# Side-chain swaps in a nanobody directed at an HPF/RaiA family protein

Target, an HPF/RaiA family ribosome-associated protein from an Acidobacteriota bacterium: MARIHFKREFPADPSLRTAVERSLAQLPEEYSVSISVREGTDDWSVQVVGPVSVVAGRIPVNDQQPEAITRCVGQMIRGLHRS

Starting nanobody (VHH), the binder: QVQLQESGGGLVQAGGSLRLSCAASGRTSSLNRLGWFRQAPGKEREFVTAISIRSGRTNYADSVKGRFTISRDNAKNTAYLQMNSLKPEDTAVYYCAGIIVIRGRYNFEIVYWGQGTQVTVSS

Predicted starting complex, target first:
Amino acid sequence: MARIHFKREFPADPSLRTAVERSLAQLPEEYSVSISVREGTDDWSVQVVGPVSVVAGRIPVNDQQPEAITRCVGQMIRGLHRS
Amino acid sequence: QVQLQESGGGLVQAGGSLRLSCAASGRTSSLNRLGWFRQAPGKEREFVTAISIRSGRTNYADSVKGRFTISRDNAKNTAYLQMNSLKPEDTAVYYCAGIIVIRGRYNFEIVYWGQGTQVTVSS
């Protein structure tokens, strides 16, 4: 399971963090994920670090549910495999 | 995949100049930007500069503005970093970065890294 790092500005709500962790449970161990809140907009910034590349994306305020993180990370991983 | 190869690093006296090159190969048609990051011992990797392949628009970290210039040769899929007025604090491993921007329901970027080239600026 990938390591997930919640940065300091990310909400401290344990139920939200648990839902995020569950949503990302299927990521391979060689990946790590960092999630933070973008200054000025409250968008979540998602960074996925793999062995040879880094993928960075944003989740806007209107999509801030655990399922949105899973979809975003899934698209990032599929993009890496296809590129 | 995109592969990146840096060259041009070395040892130089403070106040001197170096020119780095970054050649991209592989699936380069999807690249949006080429750029440079650097990592000094004990520090996190930091952004230095990038150039848009299509528009040529550049951006620079404040610490290098006026001293460093990025340019591109699209026919060769190569970016160049001219580093002038070098300071000991510029000492770092410099990594070329190839950046692919994906637009869709979620916007995201994919960054590919080179192996890095050492730049050492002696006082």

The site comprised a target strand (Ser53 to Ile59), a helical face (Ala68 to Arg82), and nearby loop residues including Asp63 and Ser83. The binder's CDR3 ran along the strand, pairing its backbone with target Val54, Ala56 and Arg58, while CDR1 reached target Ser83. Residues are numbered sequentially along each chain, not by an antibody scheme.

All structures and effects on binding were predicted by computation, not measured. Each mutant was built from and compared with the baseline, the best design up to that point. Swapped residues always belong to the binder.

## Arg105→Tyr

Within the binder's CDR3, the Arg105→Tyr swap left predicted affinity about the same. Arginine had formed a salt bridge with target Asp63 but lay near the like charge of target Arg71. Tyrosine hydrogen-bonded to Asp63 instead, so the lost attraction and the relieved repulsion may have cancelled. The swap was not kept.

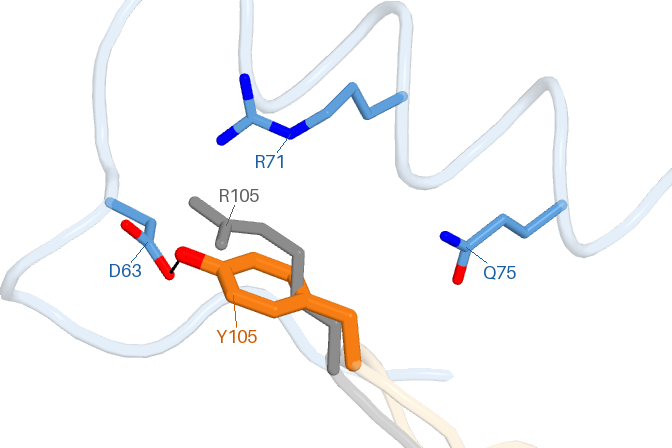
Arg105→Tyr near target Asp63, Arg71 and Gln75, with the old side chain gray, the new one orange and target residues blue. Dashes in these pictures mark polar contacts in a single prediction; the description keeps to bonds found in a majority of the models.

## Tyr106→Met and Phe108→Pro

Were the binder to take on Tyr106→Met and Phe108→Pro in CDR3, the predicted result would be a large loss of binding. Tyr106 had lain against target Pro60, Asp63, Ala68, Arg71 and Cys72, and Phe108 against Val55, Gln75 and Met76. The mutant could not be placed reliably and was dropped. It lacked both rings, and proline suits strand pairing poorly, but neither swap could be blamed alone.

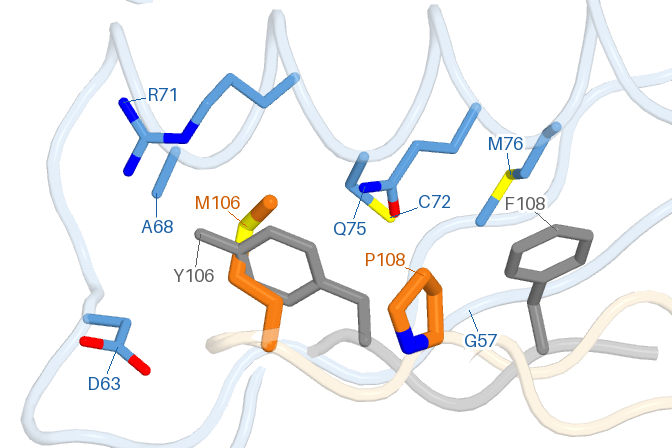
Tyr106→Met and Phe108→Pro with target residues including Asp63, Arg71, Gln75 and Met76.

## Phe108→Met and Glu109→Ser

When Phe108→Met and Glu109→Ser were introduced in CDR3, the modelled complex was about as tight as the baseline, which stayed in place. Methionine, flexible and hydrophobic, still met target Gln75 and Met76, though not Val55. Serine preserved the backbone hydrogen bond to target Ala56. Binder Tyr106 gained contacts with target Arg58 and Ile59, while binder Tyr112 lost its hydrogen bond to Ser83. Neither the ring at 108 nor the charge at 109 appeared essential.

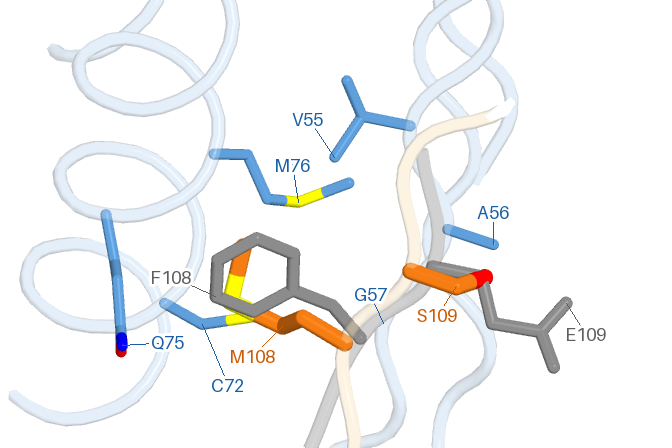
Phe108→Met and Glu109→Ser with target residues including Val55, Ala56, Gln75 and Met76.

## Val111→Thr

The Val111→Thr mutant was predicted to bind more tightly and became the baseline. Both residues paired this part of the CDR3 backbone with target Val54, so the contacts did not explain the gain. Threonine retains valine's strand-favoring branched shape, and its hydroxyl may have better suited a partly exposed position.

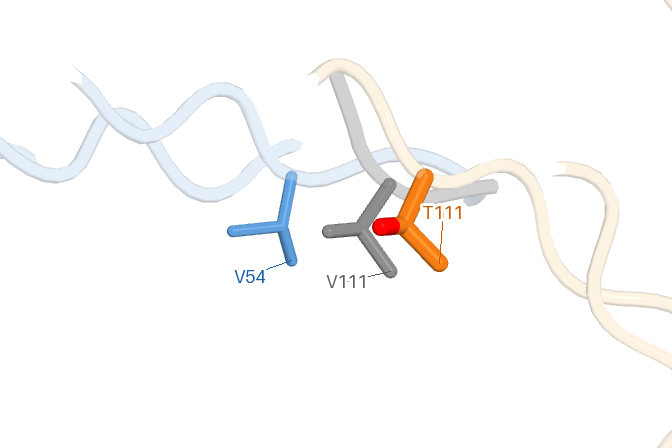
Val111→Thr beside target Val54.

## Leu34→Met

The Leu34→Met swap in CDR1 was essentially neutral for predicted affinity and was not retained. Neither residue made lasting contact with the target, consistent with a conservative exchange away from the interface.

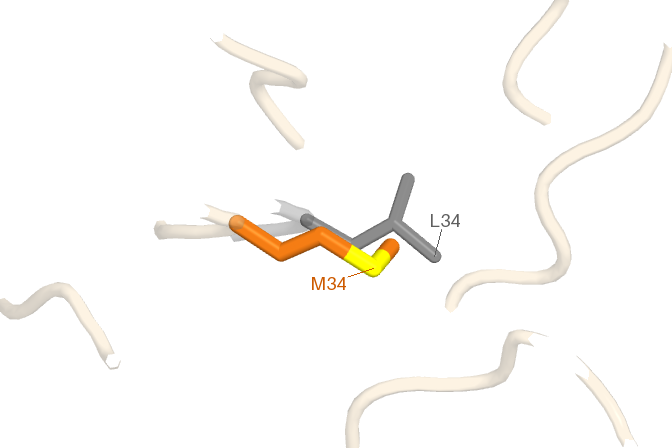
Leu34→Met, with no target residue near enough to be drawn.

## Tyr106→Arg and Phe108→Leu

Tyr106→Arg with Phe108→Leu rendered the binder far less potent at binding in the prediction, and both were discarded. The two rings had covered the target helix from Arg71 to Met76; without them, no dependable binding arrangement emerged. Arginine may have been repelled by target Arg71, and leucine may have filled its space poorly. The earlier tolerance of methionine at 108 cast more suspicion on position 106, without settling the matter.

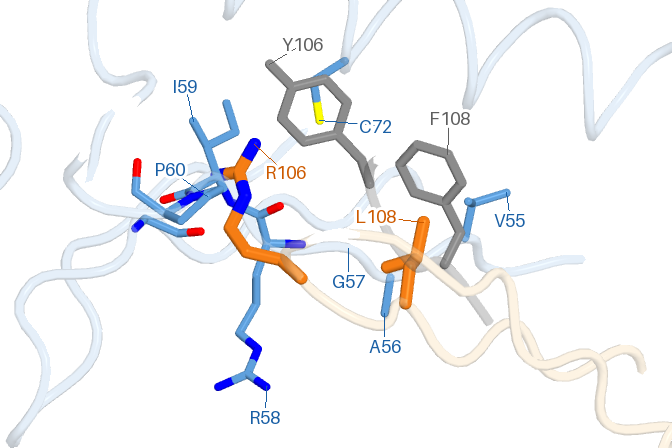
Tyr106→Arg and Phe108→Leu, overlaid on the earlier design's pose, with target Val55 to Pro60 and Cys72.

## Arg27→Lys and Arg105→Tyr

Together, Arg27→Lys in CDR1 and Arg105→Tyr in CDR3 increased predicted affinity, and both entered the baseline. Lysine, like arginine, hydrogen-bonded to the backbone of target Arg82 and rested on Ser83. Tyr105 gave up the Asp63 salt bridge and leaned against target Arg71, replacing a repulsion with a ring contact. Binder Tyr106 also gained hydrogen bonds to target Asp63 and the Gln75 backbone. Arg105→Tyr alone had been neutral on an earlier baseline, so the gain may have depended on the combination.

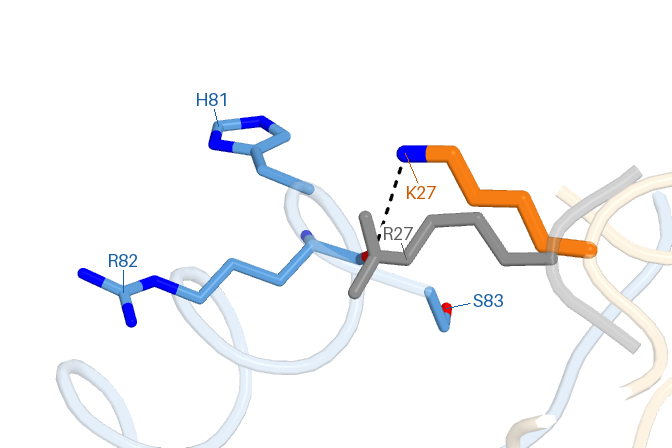
Arg27→Lys beside target His81, Arg82 and Ser83.

## Lys27→Gly

Were the binder to carry Lys27→Gly, weaker binding would be expected. Glycine has no side chain to reach target Arg82 and Ser83, and both contacts vanished. Binder Gln1 settled against Ser83, but binder Tyr106 and Ile110 lost touch with target Ile59 and Leu80, respectively. Lysine, which apparently helped secure this end of the site, was retained.

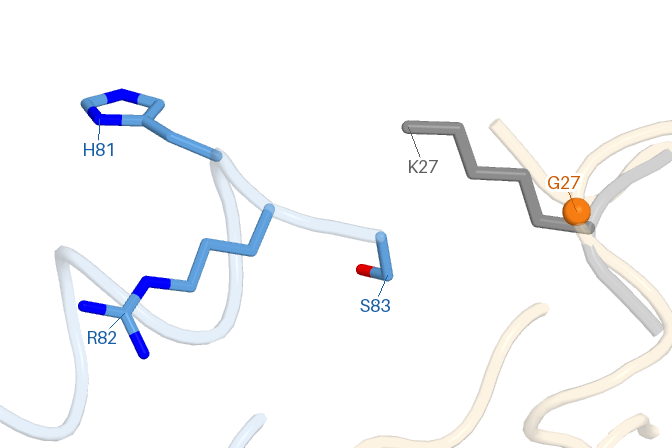
Lys27→Gly beside target His81, Arg82 and Ser83.

## Lys27→Glu and Tyr106→Leu

When Lys27→Glu and Tyr106→Leu were introduced, the computed complex was much weaker, and the mutant was set aside. Glutamate formed a salt bridge with target Arg82 in place of lysine's contacts. Leucine lacked tyrosine's hydrogen bonds and moved from target Ile59 and Cys72 toward Glu67 and Ala68. The whole binder shifted, losing hydrogen bonds to target Ser83 and its contact with Leu80. Whichever swap drove this, the new salt bridge did not compensate.

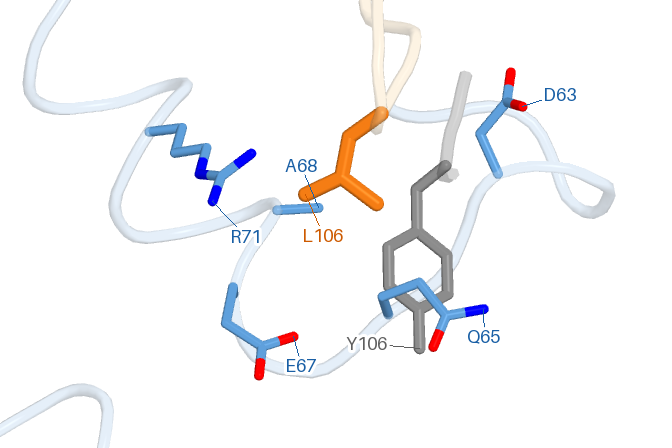
Tyr106→Leu near target Asp63, Glu67, Ala68 and Arg71, with the old binder overlaid on the new pose.

## Tyr105→Phe

The Tyr105→Phe mutant was predicted to bind more loosely than the baseline, so tyrosine stayed. Both rings lay against target Arg71, and the contacts alone did not account for the difference. Only the hydroxyl was removed, which suggested that a polar tip suited the charged surroundings of target Asp63 and Arg71. Arginine, which had earlier matched tyrosine, also has one.

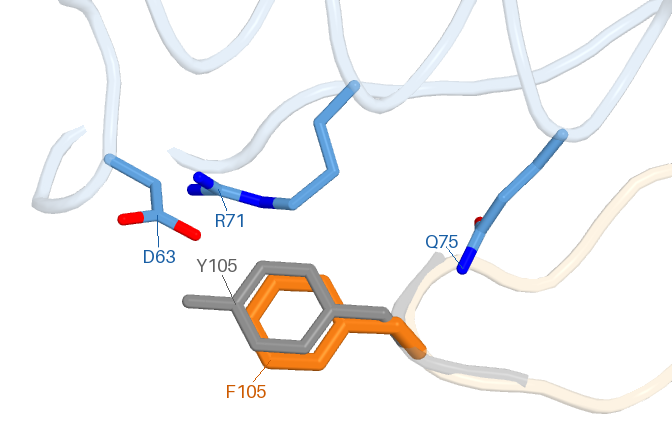
Tyr105→Phe near target Asp63, Arg71 and Gln75.

## Ile100→Val and Thr111→Asp

The Ile100→Val and Thr111→Asp swaps in CDR3 greatly reduced predicted affinity and were not carried forward. Ile100 had only grazed target Ser83, and valine made no persistent contact. Asp111 lost the backbone hydrogen bond to target Val54. Aspartate favors strands less than threonine or valine and may have loosened the pairing, although a contribution from Val100 could not be excluded.

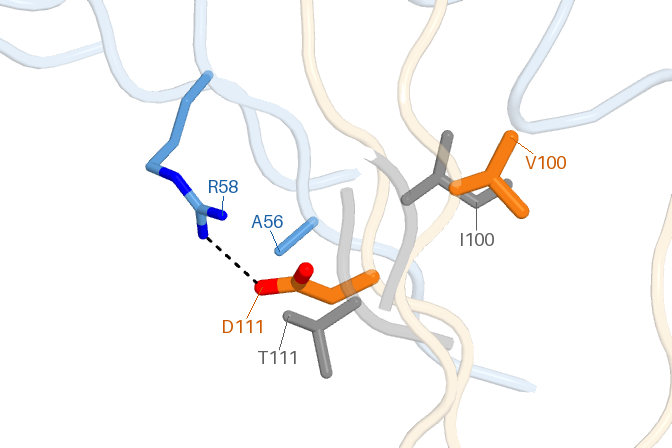
Thr111→Asp and Ile100→Val with target Ala56 and Arg58, the old binder overlaid on the new pose.

## Gly104→Ala and Glu109→Thr

Gly104→Ala with Glu109→Thr, both in CDR3, made the binder more potent at binding in the model, and this mutant became the baseline. Position 104 still only brushed target Gln75, and position 109 kept its backbone bond to Ala56. Binder Tyr106 even lost a hydrogen bond to target Arg71, so the contacts offered no explanation. Alanine may have stiffened the loop, or threonine may have steadied the strand.

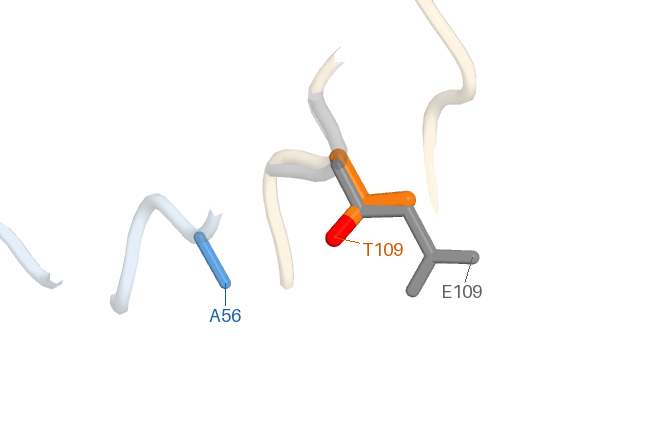
Glu109→Thr beside target Ala56.

## Ala104→Met and Phe108→Pro

Within the binder, Ala104→Met and Phe108→Pro sharply decreased predicted affinity, and neither was kept. Ala104 had been peripheral, whereas Phe108 had spanned target Val55, Gln75, Met76 and Gly79. No convincing complex was obtained, as with the earlier Pro108 mutant. Proline probably removed packing and distorted the strand, but it was never tested alone.

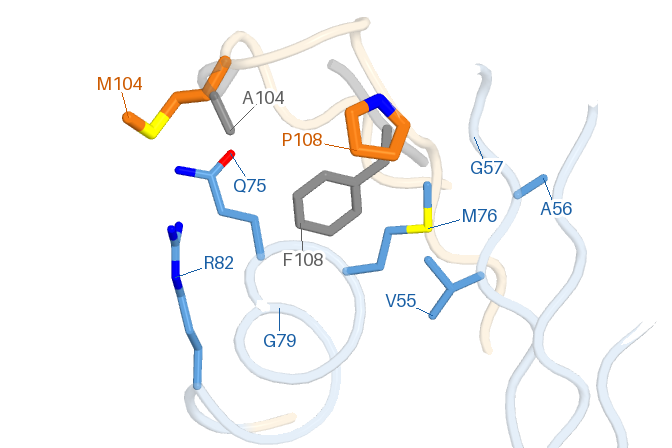
Phe108→Pro and Ala104→Met with target residues including Val55, Gln75, Met76 and Gly79.

## Ala104→Lys and Tyr112→Phe

Were Ala104→Lys and Tyr112→Phe adopted in CDR3, a large loss of binding would be expected, so the baseline stood. Lysine, like alanine, scarcely reached target Gln75. Phenylalanine stayed against target Ser53 but lost tyrosine's packing and hydrogen bond with Ser83. Binder Lys27 also let go of target Arg82 and Ser83. The missing hydroxyl may have loosened this end of the interface, or the added charge may have been unfavorable near a helix bearing arginines.

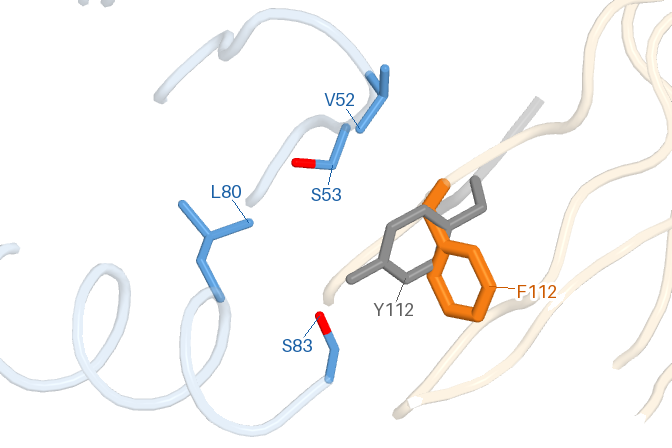
Tyr112→Phe near target Val52, Ser53, Leu80 and Ser83.

## Tyr106→Ile and Asn107→Lys

When Tyr106→Ile and Asn107→Lys were introduced in CDR3, the predicted complex was far weaker, and both were rejected. Tyrosine had stretched from target Ile59 to Gln75, hydrogen-bonding to Asp63 and the Gln75 backbone. The shorter isoleucine reached only Cys72 and Met76, although binder Tyr105 took up a bond to Asp63. Position 107 remained marginal, but lysine put a like charge near target Arg58. The shrunken footprint at 106 seemed the likelier cause.

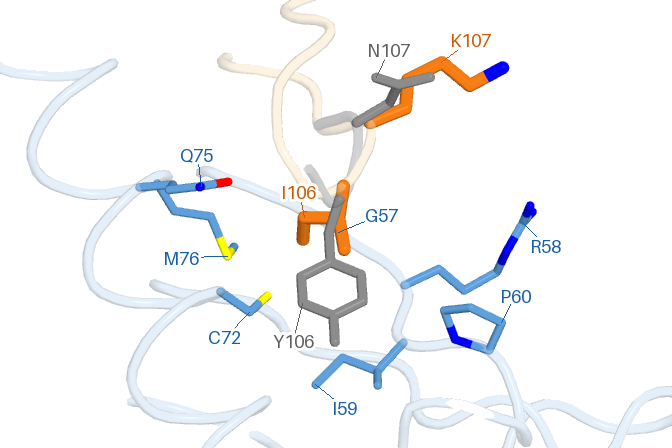
Tyr106→Ile and Asn107→Lys with target residues including Arg58, Ile59, Cys72 and Met76.

## Ile102→Ala and Ile110→His

The CDR3 mutant carrying Ile102→Ala and Ile110→His was predicted to bind far more loosely and was not adopted. Ile102 had merely skimmed target Gly79, while Ile110 had nestled among Val55, Gly79 and Leu80. The mutant found no reliable position on the target. Polar histidine plausibly suited this hydrophobic patch poorly, though alanine may also have weakened the loop's own packing.

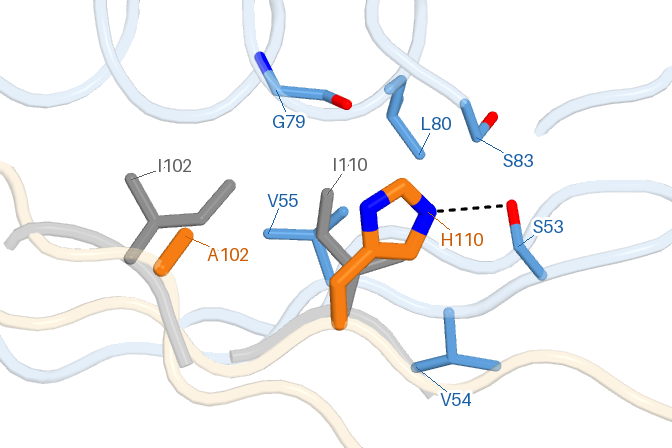
Ile110→His and Ile102→Ala with target residues including Val55, Gly79 and Leu80.

## The final design and the target's preferences

The best design carried Arg27→Lys, Gly104→Ala, Arg105→Tyr, Glu109→Thr and Val111→Thr. It was predicted to bind far better than the starting nanobody, with a confidently modelled interface.

Final sequence: QVQLQESGGGLVQAGGSLRLSCAASGKTSSLNRLGWFRQAPGKEREFVTAISIRSGRTNYADSVKGRFTISRDNAKNTAYLQMNSLKPEDTAVYYCAGIIVIRAYYNFTITYWGQGTQVTVSS

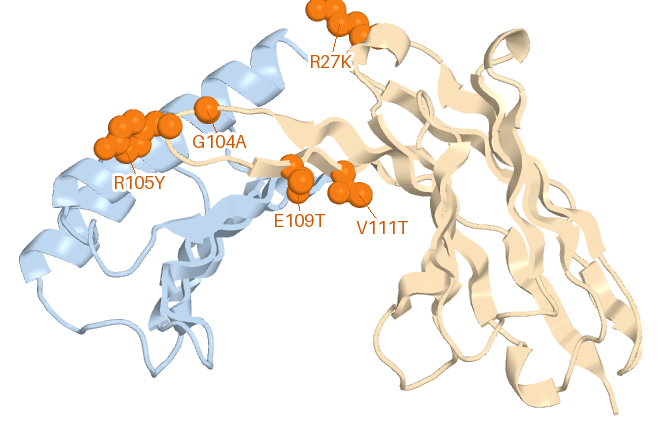
The final complex, with the target pale blue, the binder pale orange and side chains that differ from the start as orange spheres.

The predictions favored a CDR3 that paired with the target strand and laid large side chains against the neighboring helix. Threonine at binder positions 109 and 111 suited the backbone pairing with target Ala56 and Val54. Tyr106 made the broadest contact, combining ring packing with a hydrogen bond to target Asp63. Phe108 and Ile110 covered the largely hydrophobic surface around target Val55, Met76, Gly79 and Leu80, and methionine appeared tolerable at 108.

At the edges, the predictions favored side chains able to hydrogen-bond: binder Tyr105 beside target Arg71, and binder Lys27 and Tyr112 near target Arg82 and Ser83. Glycine at 27 and phenylalanine at 105 each lowered predicted affinity on their own. The predictions also argued against replacing Tyr106, and against proline at 108, histidine at 110, aspartate at 111, phenylalanine at 112 and long side chains at 104, although each of these was tested only alongside another swap.